Stepwise changes to a minibinder against a GSKIP domain-containing protein

The target was a GSKIP domain-containing protein from Agaricineae.

Target sequence: MSSSSSSFCHTEFQRALKEQAFGIKSFAMVSSSPHQATASIVTLEGSNLLVQLTTQGYSITTTNSDSNRVFETIEDLLQATSPLYIKRRQEVIFAKLSKLS

Starting binder sequence: MSEEEEEREKNEEKLRILKKYFRREINRLKKFLKKNISREEKLEAIGAKRARLRNFFKELFRNFGVYPGFDEDLKKLEEEVERELDELEEEV

Structure prediction before any mutation:
């Protein structure tokens, strides 16, 4: 096992991003501390987002002119920034229904 | 278990999955509408969500609306979703 320590924020963020693998190209955990975790996310559009999770929620730290909007869930953040994520979620739902047919 | 009972159980599970999906979509829209944004931005968000969900219902009817009884469930769900969007639009 690696010697790196995990915080509540890091563990939660990593878990949440693994659940969203269907709707993003990739992610990588960048840093963590007792009170925050930061990850880079490549959206299906190919955009690079630098996202920080704290007790206040998820925020995008990528641009100088961007608003510091805070999202309650990573799903909310991805829906606001990635139209292809929205479409992919519907495709996953559709596939689940097709398996039941 | 009979084939009819198995089919009904499958359709009930499909409907459960869809109700959960649409409930989450509406709740996310509600949270967005509570933000300090303009009336025009709120109406645009409602319209965009409505168009996206209508397109998804068209796909659902095309692919699953041929199953007896399930088309009626889909129609009721679509009407409920449209009603909720109308109510949000009226509150803006």
């Amino acid at each position: 096992m690696s010697s790196s320590s995990s915080s509540f924020c890091h563990t939660e963020f990593q878990r949440a991003l693994k659940e969203q693998a269907f709707g993003i190209k990739s992610f990588a955990m960048v840093s963590s501390s007792p009170h925050q975790a930061t990850a880079s996310i490549v959206t299906l559009e190919g955009s690079n987002l630098l996202v920080q999770l704290t007790t206040q929620g998820y925020s995008i730290t990528t641009t100088n002119s961007d608003s510091n909007r805070v999202f309650e869930t990573i799903e909310d953040l991805l829906q606001a920034t990635s139209p292809l994520y929205i479409k992919r979620r519907q495709e996953v739902i559709f596939a689940k229904l097709s398996k039941l047919s | 278990m009979s084939e009819e009972e198995e089919e009904r159980e499958k359709n009930e599970e499909k409907l459960r999955i869809l109700k959960k999906y649409f409930r989450r979509e509406i709740n996310r829209l509600k949270k967005f509408l509570k933000k300090n944004i303009s009336r025009e931005e709120k109406l645009e968000a409602i319209g965009a969500k409505r168009a996206r969900l209508r397109n998804f219902f068209k796909e659902l009817f095309r692919n699953f609306g041929v199953y007896p009884g399930f088309d009626e469930d889909l129609k009721k769900l679509e009407e409920e979703v449209e009603r909720e969007l109308d109510e949000l639009e009226e509150e803006v």

Every structure and every verdict on binding came from computation, and none was measured.

1. The first step put glutamate in place of the binder's Leu18, leucine in place of Arg28 and arginine in place of Lys31, and predicted association was strongly disfavored relative to the starting sequence. All three sat on helix 1, where Leu18 had rested against target Leu97, Arg28 had paired with target Asp76, and Lys31 with target Glu72 and Asp76. The variant could not be placed reliably. Putting a charge against a leucine was a plausible cause, though the swaps were not tested separately.

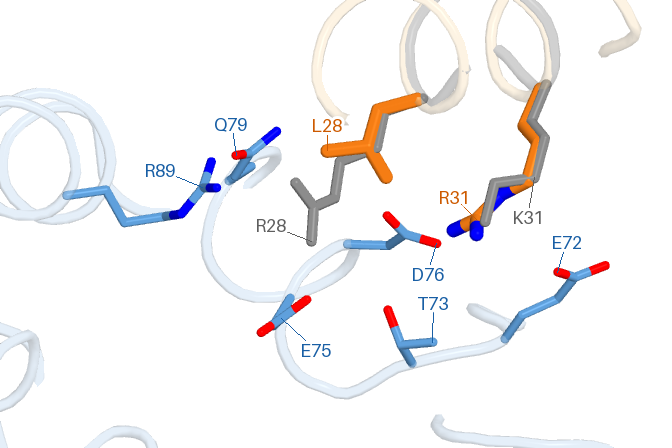
Leucine in place of Arg28 and arginine in place of Lys31, overlaid on the earlier pose near target Glu72, Asp76 and Arg89, with old side chains gray, new ones orange and target residues blue. Dashes in these pictures mark polar contacts in a single prediction; the discussion ignores those that don't recur across predictions.

2. With arginine in place of Ile17 and serine in place of Tyr67, the variant was predicted to be a far worse binder than the parent sequence. Ile17, on helix 1, had nestled against target Ile93 and Leu97, while the loop residue Tyr67 only grazed target Ser101. No dependable complex emerged, perhaps because arginine brought a charge onto that hydrophobic patch.

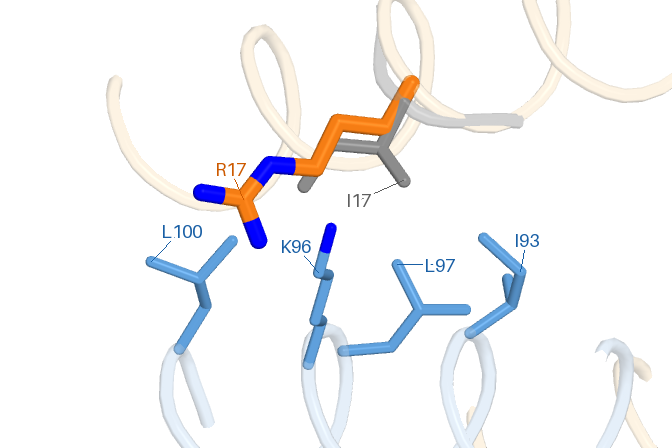
Arginine in place of Ile17, overlaid on the earlier pose beside target Ile93, Lys96, Leu97 and Leu100.

3. Given arginine in place of Lys31 and isoleucine in place of Arg52, the binder's hold was expected to tighten. Arg31 kept the salt bridges to target Glu72 and Asp76 and also lay against Glu72. On helix 2, Ile52 met target Ile86 as the arginine had, now matching one hydrophobic side chain with another. Either swap could have helped, and both entered the parent sequence.

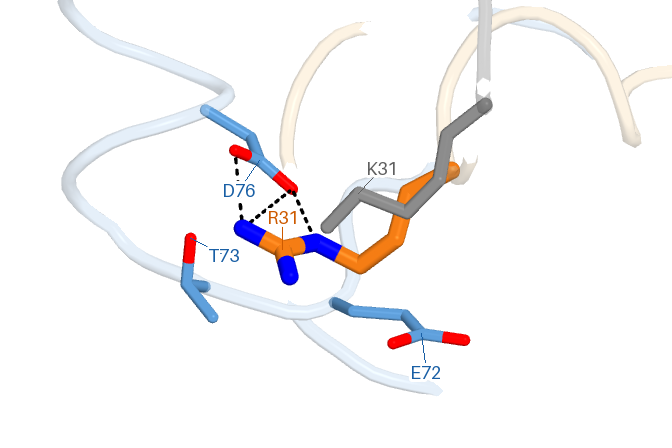
Arginine in place of Lys31, with target Glu72, Thr73 and Asp76.

4. Valine in place of Phe56 and methionine in place of Leu60 amounted to a probable large impairment of modelled binding. On helix 2, Phe56 had covered target Gln90 and Ile93, and Leu60 had touched target Phe94. The variant found no convincing position on the target. Valine may have been too short to fill the ring's space, and it suits helices poorly, but methionine could also have contributed.

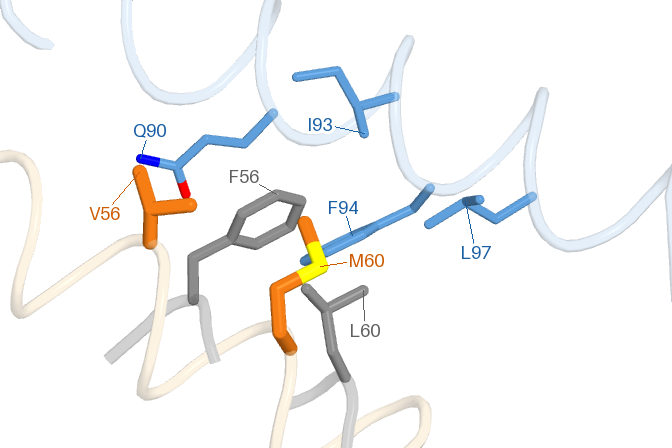
Valine in place of Phe56 and methionine in place of Leu60, with target Gln90, Ile93, Phe94 and Leu97.

5. Checked in silico, histidine in place of Arg28 with phenylalanine in place of Leu60 looked like a major downgrade. His28 touched target Asp76 and Gln79 but lacked the arginine's salt bridge to Asp76. Phe60 reached target Leu97 as well as Phe94, yet the binder's Tyr21, Asn63 and Tyr67 lost their packing against target Arg89, Phe94 and Ser101, respectively. The larger ring may have nudged the surfaces apart.

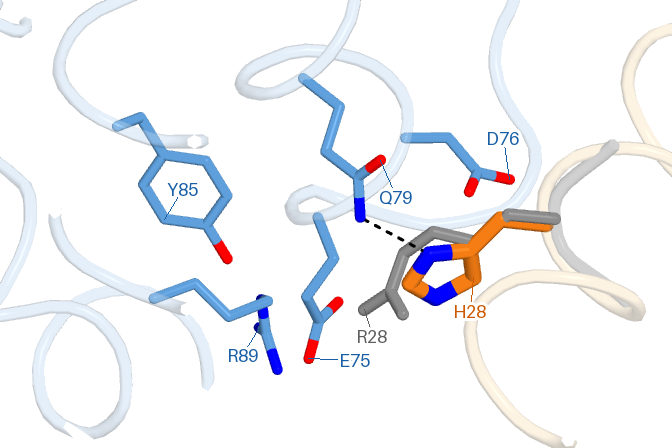
Histidine in place of Arg28, with target Glu75, Asp76, Gln79 and Arg89.

6. For the binder carrying aspartate in place of Glu59 and phenylalanine in place of Leu60, computed association was heavily disfavored relative to the parent sequence. Both original residues had faced target Phe94 from helix 2, Glu59 only marginally, and the variant had no trustworthy placement. A second poor result with Phe60 suggested crowding, although that swap was never tried alone.

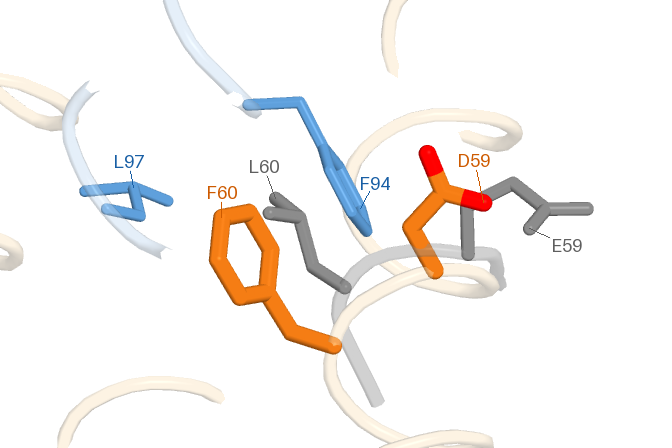
Aspartate in place of Glu59 and phenylalanine in place of Leu60, overlaid on the earlier pose near target Phe94 and Leu97.

7. The variant with tyrosine in place of Glu13 and glutamate in place of Leu18 was modelled as a much worse binder than the parent sequence. These helix 1 positions had lain against target Leu100 and Leu97, respectively. As in step 1, a sequence containing Glu18 gave no reliable complex, strengthening the inference that target Leu97 needed a nonpolar neighbor there.

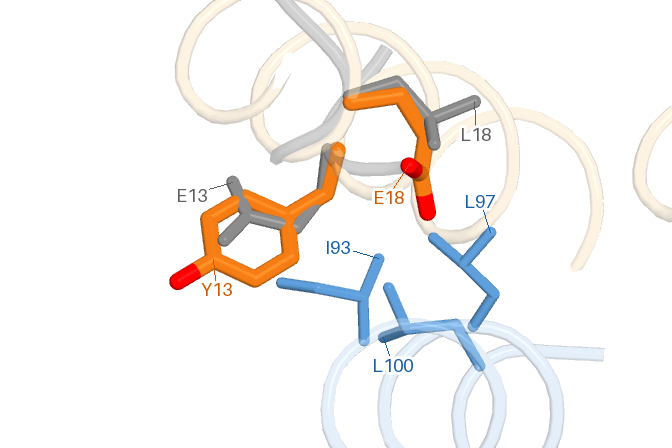
Glutamate in place of Leu18 and tyrosine in place of Glu13, overlaid on the earlier pose near target Ile93, Leu97 and Leu100.

8. With histidine in place of Arg31 and glutamine in place of Phe56, the binder's grip was predicted to loosen sharply. The new contacts were too uncertain to read. Histidine, shorter and mostly neutral, was unlikely to reproduce the salt bridges to target Glu72 and Asp76, while glutamine offered target Gln90 and Ile93 no aromatic face. Either loss could have accounted for the result.

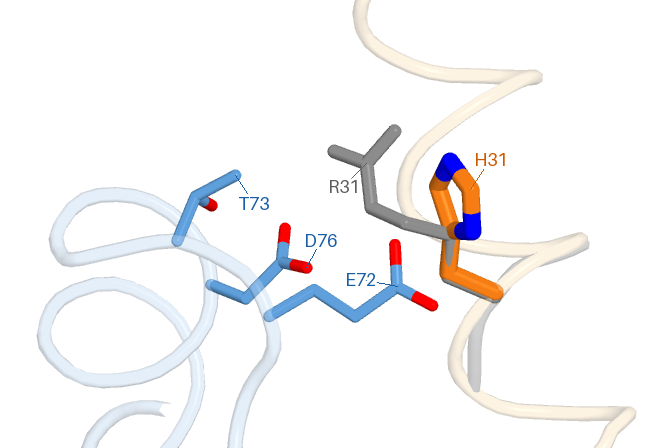
Histidine in place of Arg31, overlaid on the earlier pose beside target Glu72, Thr73 and Asp76.

9. Glutamate in place of Arg24 and arginine in place of Asn63 gave a probable improvement in computed binding. On helix 1, Arg24 had held its positive charge close to target Arg89, and Glu24 turned that likely repulsion into a salt bridge. On helix 2, Arg63 retained the contact with target Phe94 and added a salt bridge to target Glu91. Better charge matching was the likely reason, with each swap's share unknown. Both joined the parent sequence.

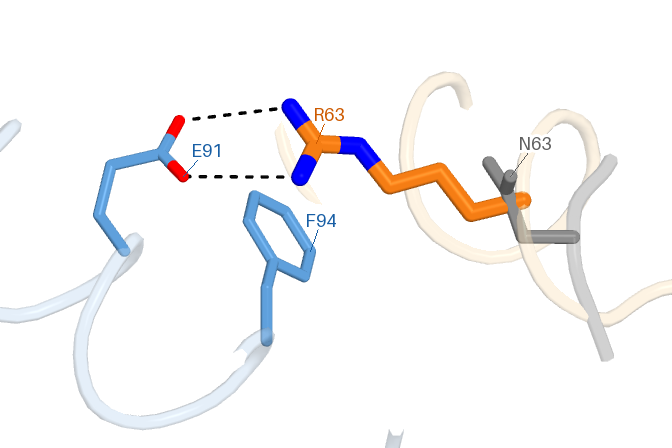
Arginine in place of Asn63, with target Glu91 and Phe94.

10. In the predictions, leucine in place of Ile37 with serine in place of Tyr67 looked like a wash. Ile37 had merely brushed target Arg69, whereas Tyr67 by now leaned on target Ser101 and hydrogen-bonded to it. Neither replacement kept a consistent contact, suggesting that these loop interactions contributed little. The parent sequence stayed unchanged.

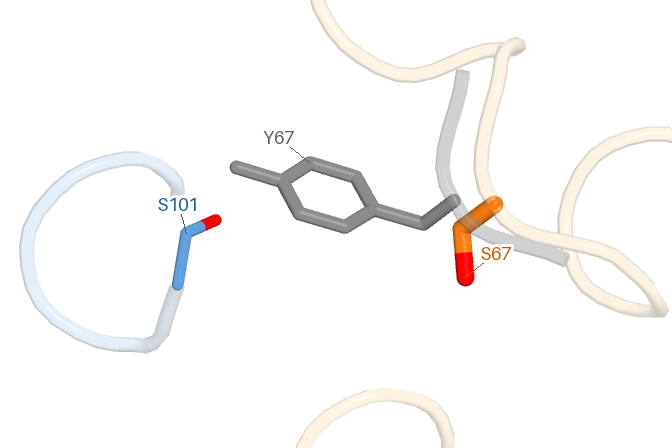
Serine in place of Tyr67, with target Ser101.

11. For the binder carrying glutamate in place of both Arg28 and Ile37, plus alanine in place of Phe64, predicted association was about on par with the parent sequence. Glu28 faced target Asp76 with a like charge where a salt bridge had been, and Glu37 made no lasting contact. Ala64, on helix 2, gave up the ring's packing against target Leu97 and Ser98. The binder also lost Tyr21's packing against target Arg89 and Arg31's bridge to target Glu72. Although Arg28's likely repulsion from target Arg89 was gone, the contacts did not explain so mild an outcome. The swaps were not kept.

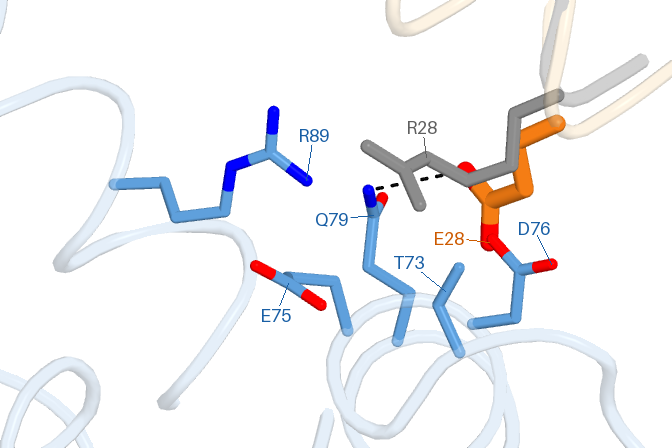
Glutamate in place of Arg28, with target Glu75, Asp76, Gln79 and Arg89.

12. With glutamine in place of Glu13, aspartate in place of Glu25 and tryptophan in place of Phe56, the variant was computed to be a far worse binder than the parent sequence. Gln13 still touched target Leu100, and Trp56 still covered target Gln90, Ile93 and Phe94. Asp25, on helix 1, kept the bridge to target Arg89 but dropped a hydrogen bond to target Gln79. Despite new contacts elsewhere, binder Lys14 lost its hydrogen bond to target Ser101, and binder Ile17 and Tyr21 came away from target Ile93 and Arg89, respectively. The bulkier ring or the shorter acid may have shifted helix 1.

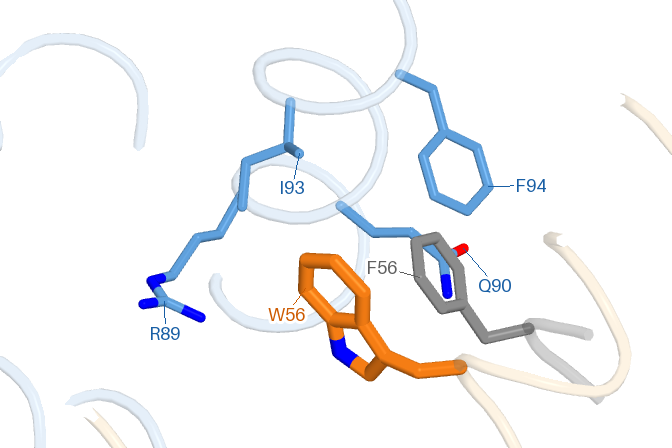
Tryptophan in place of Phe56, with target Arg89, Gln90, Ile93 and Phe94.

13. Given serine in place of Arg28, glutamine in place of Lys35 and glutamine in place of Glu44, the binder's hold was expected to tighten. Ser28 traded the salt bridge to target Asp76 for a hydrogen bond and removed a positive charge near target Arg89. In the loop, Gln35 hydrogen-bonded to target Arg69, where lysine had bonded to the backbone of target Val70. Position 44, on helix 2, had no regular contact before or after. Binder Phe32 settled against target Arg69, while binder Glu25 lost its bond to target Gln79. Less repulsion from the target's arginines may have helped, and all three swaps entered the parent sequence.

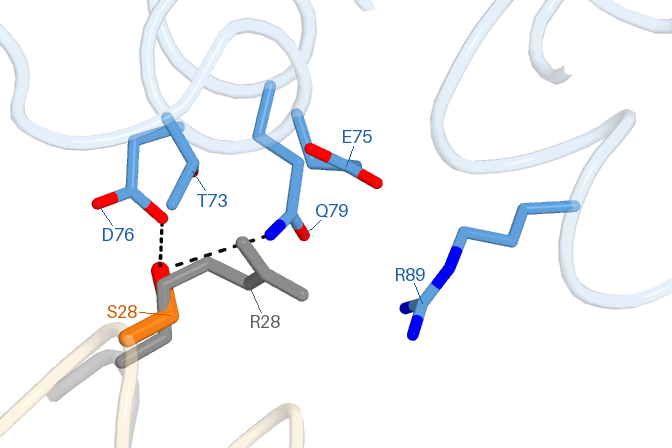
Serine in place of Arg28, with target Glu75, Asp76, Gln79 and Arg89.

14. Proline in place of Lys10 and leucine in place of Tyr21 brought a probable severe impairment of predicted binding. Leu21 still met target Ile93 but lacked the tyrosine's packing against target Arg89 and hydrogen bond to target Gln90. Position 10 still only skimmed the target, but binder Lys14 let go of target Ser101, and binder Ile17 of target Ile93. Proline could have distorted helix 1, so the missing tyrosine could not take all the blame.

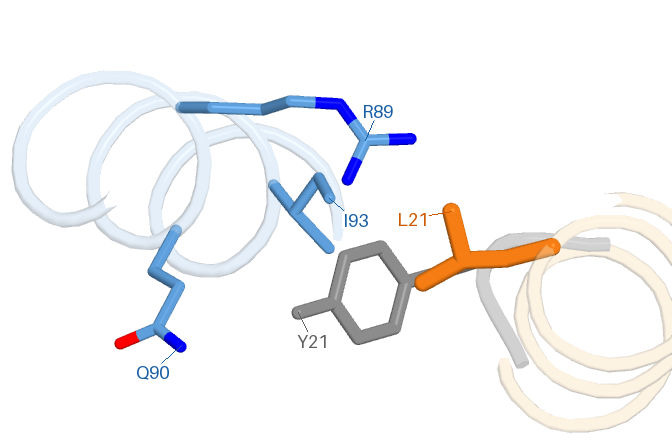
Leucine in place of Tyr21, with target Arg89, Gln90 and Ile93.

15. When modelled, glutamine in place of Phe32 with arginine in place of Glu90 looked about even with the parent sequence. Gln32, on helix 1, lost the ring's contact with target Arg69, and binder position 90, on helix 3, engaged the target in neither form. The Phe32 contact therefore seemed dispensable. Neither swap was carried forward.

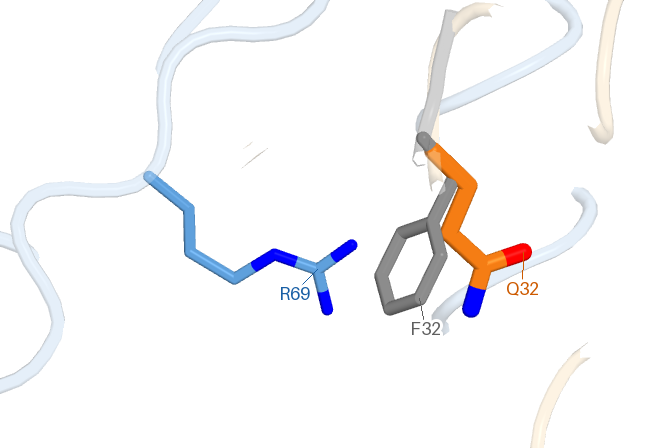
Glutamine in place of Phe32, with target Arg69.

16. For the binder carrying glutamine in place of Arg31 and leucine in place of Tyr67, predicted association was disfavored relative to the parent sequence. Gln31 stayed against target Glu72 but could not form the salt bridge to target Asp76. Leu67 lost the tyrosine's contacts with target Ser101, and binder Lys14 lost its hydrogen bond to the same residue. Since removing Tyr67 had been tolerated in step 10, the missing charge at position 31 was the likelier cause.

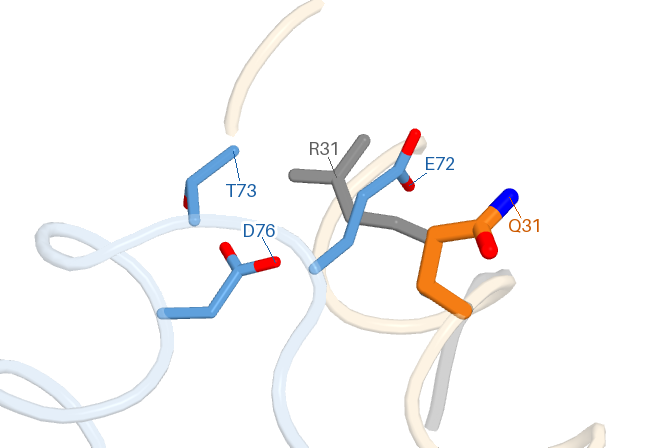
Glutamine in place of Arg31, with target Glu72, Thr73 and Asp76.

The best design was the one from step 13, carrying Glu24, Ser28, Arg31, Gln35, Gln44, Ile52 and Arg63. It was predicted to bind far better than the starting sequence, through a confidently modelled interface.

Final binder sequence: MSEEEEEREKNEEKLRILKKYFREEINSLKRFLKQNISREEKLQAIGAKRAILRNFFKELFRRFGVYPGFDEDLKKLEEEVERELDELEEEV

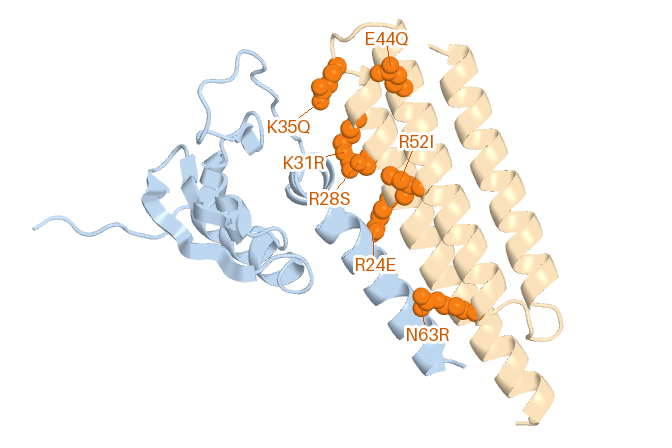
The whole final complex, with the target pale blue, the binder pale orange and side chains that differ from the start as orange spheres.

The predictions favored a closely fitted hydrophobic face against target Ile93, Phe94 and Leu97. The binder supplied it with aliphatic side chains at 17, 18 and 60, phenylalanine at 56, and a tyrosine at 21 that also hydrogen-bonded to target Gln90. Binder Lys14 extended the interface to target Leu100 and Ser101.

Around that face, they favored complementary charge: acids at binder positions 24 and 25 for target Arg89, arginine at 31 for target Glu72 and Asp76, and arginine at 63 for target Glu91. Neutral hydrogen-bonding residues at 28 and 35 suited target Asp76 and Arg69. The binder's rings at 32, 64 and 67 appeared replaceable.

The modelled results argued against charge at binder positions 17 or 18, replacing Phe56 with a smaller or larger residue, phenylalanine at 60, losing the positive charge at 31, and proline at 10 together with leucine at 21. Every step combined swaps, so each of these single-position preferences remained an inference.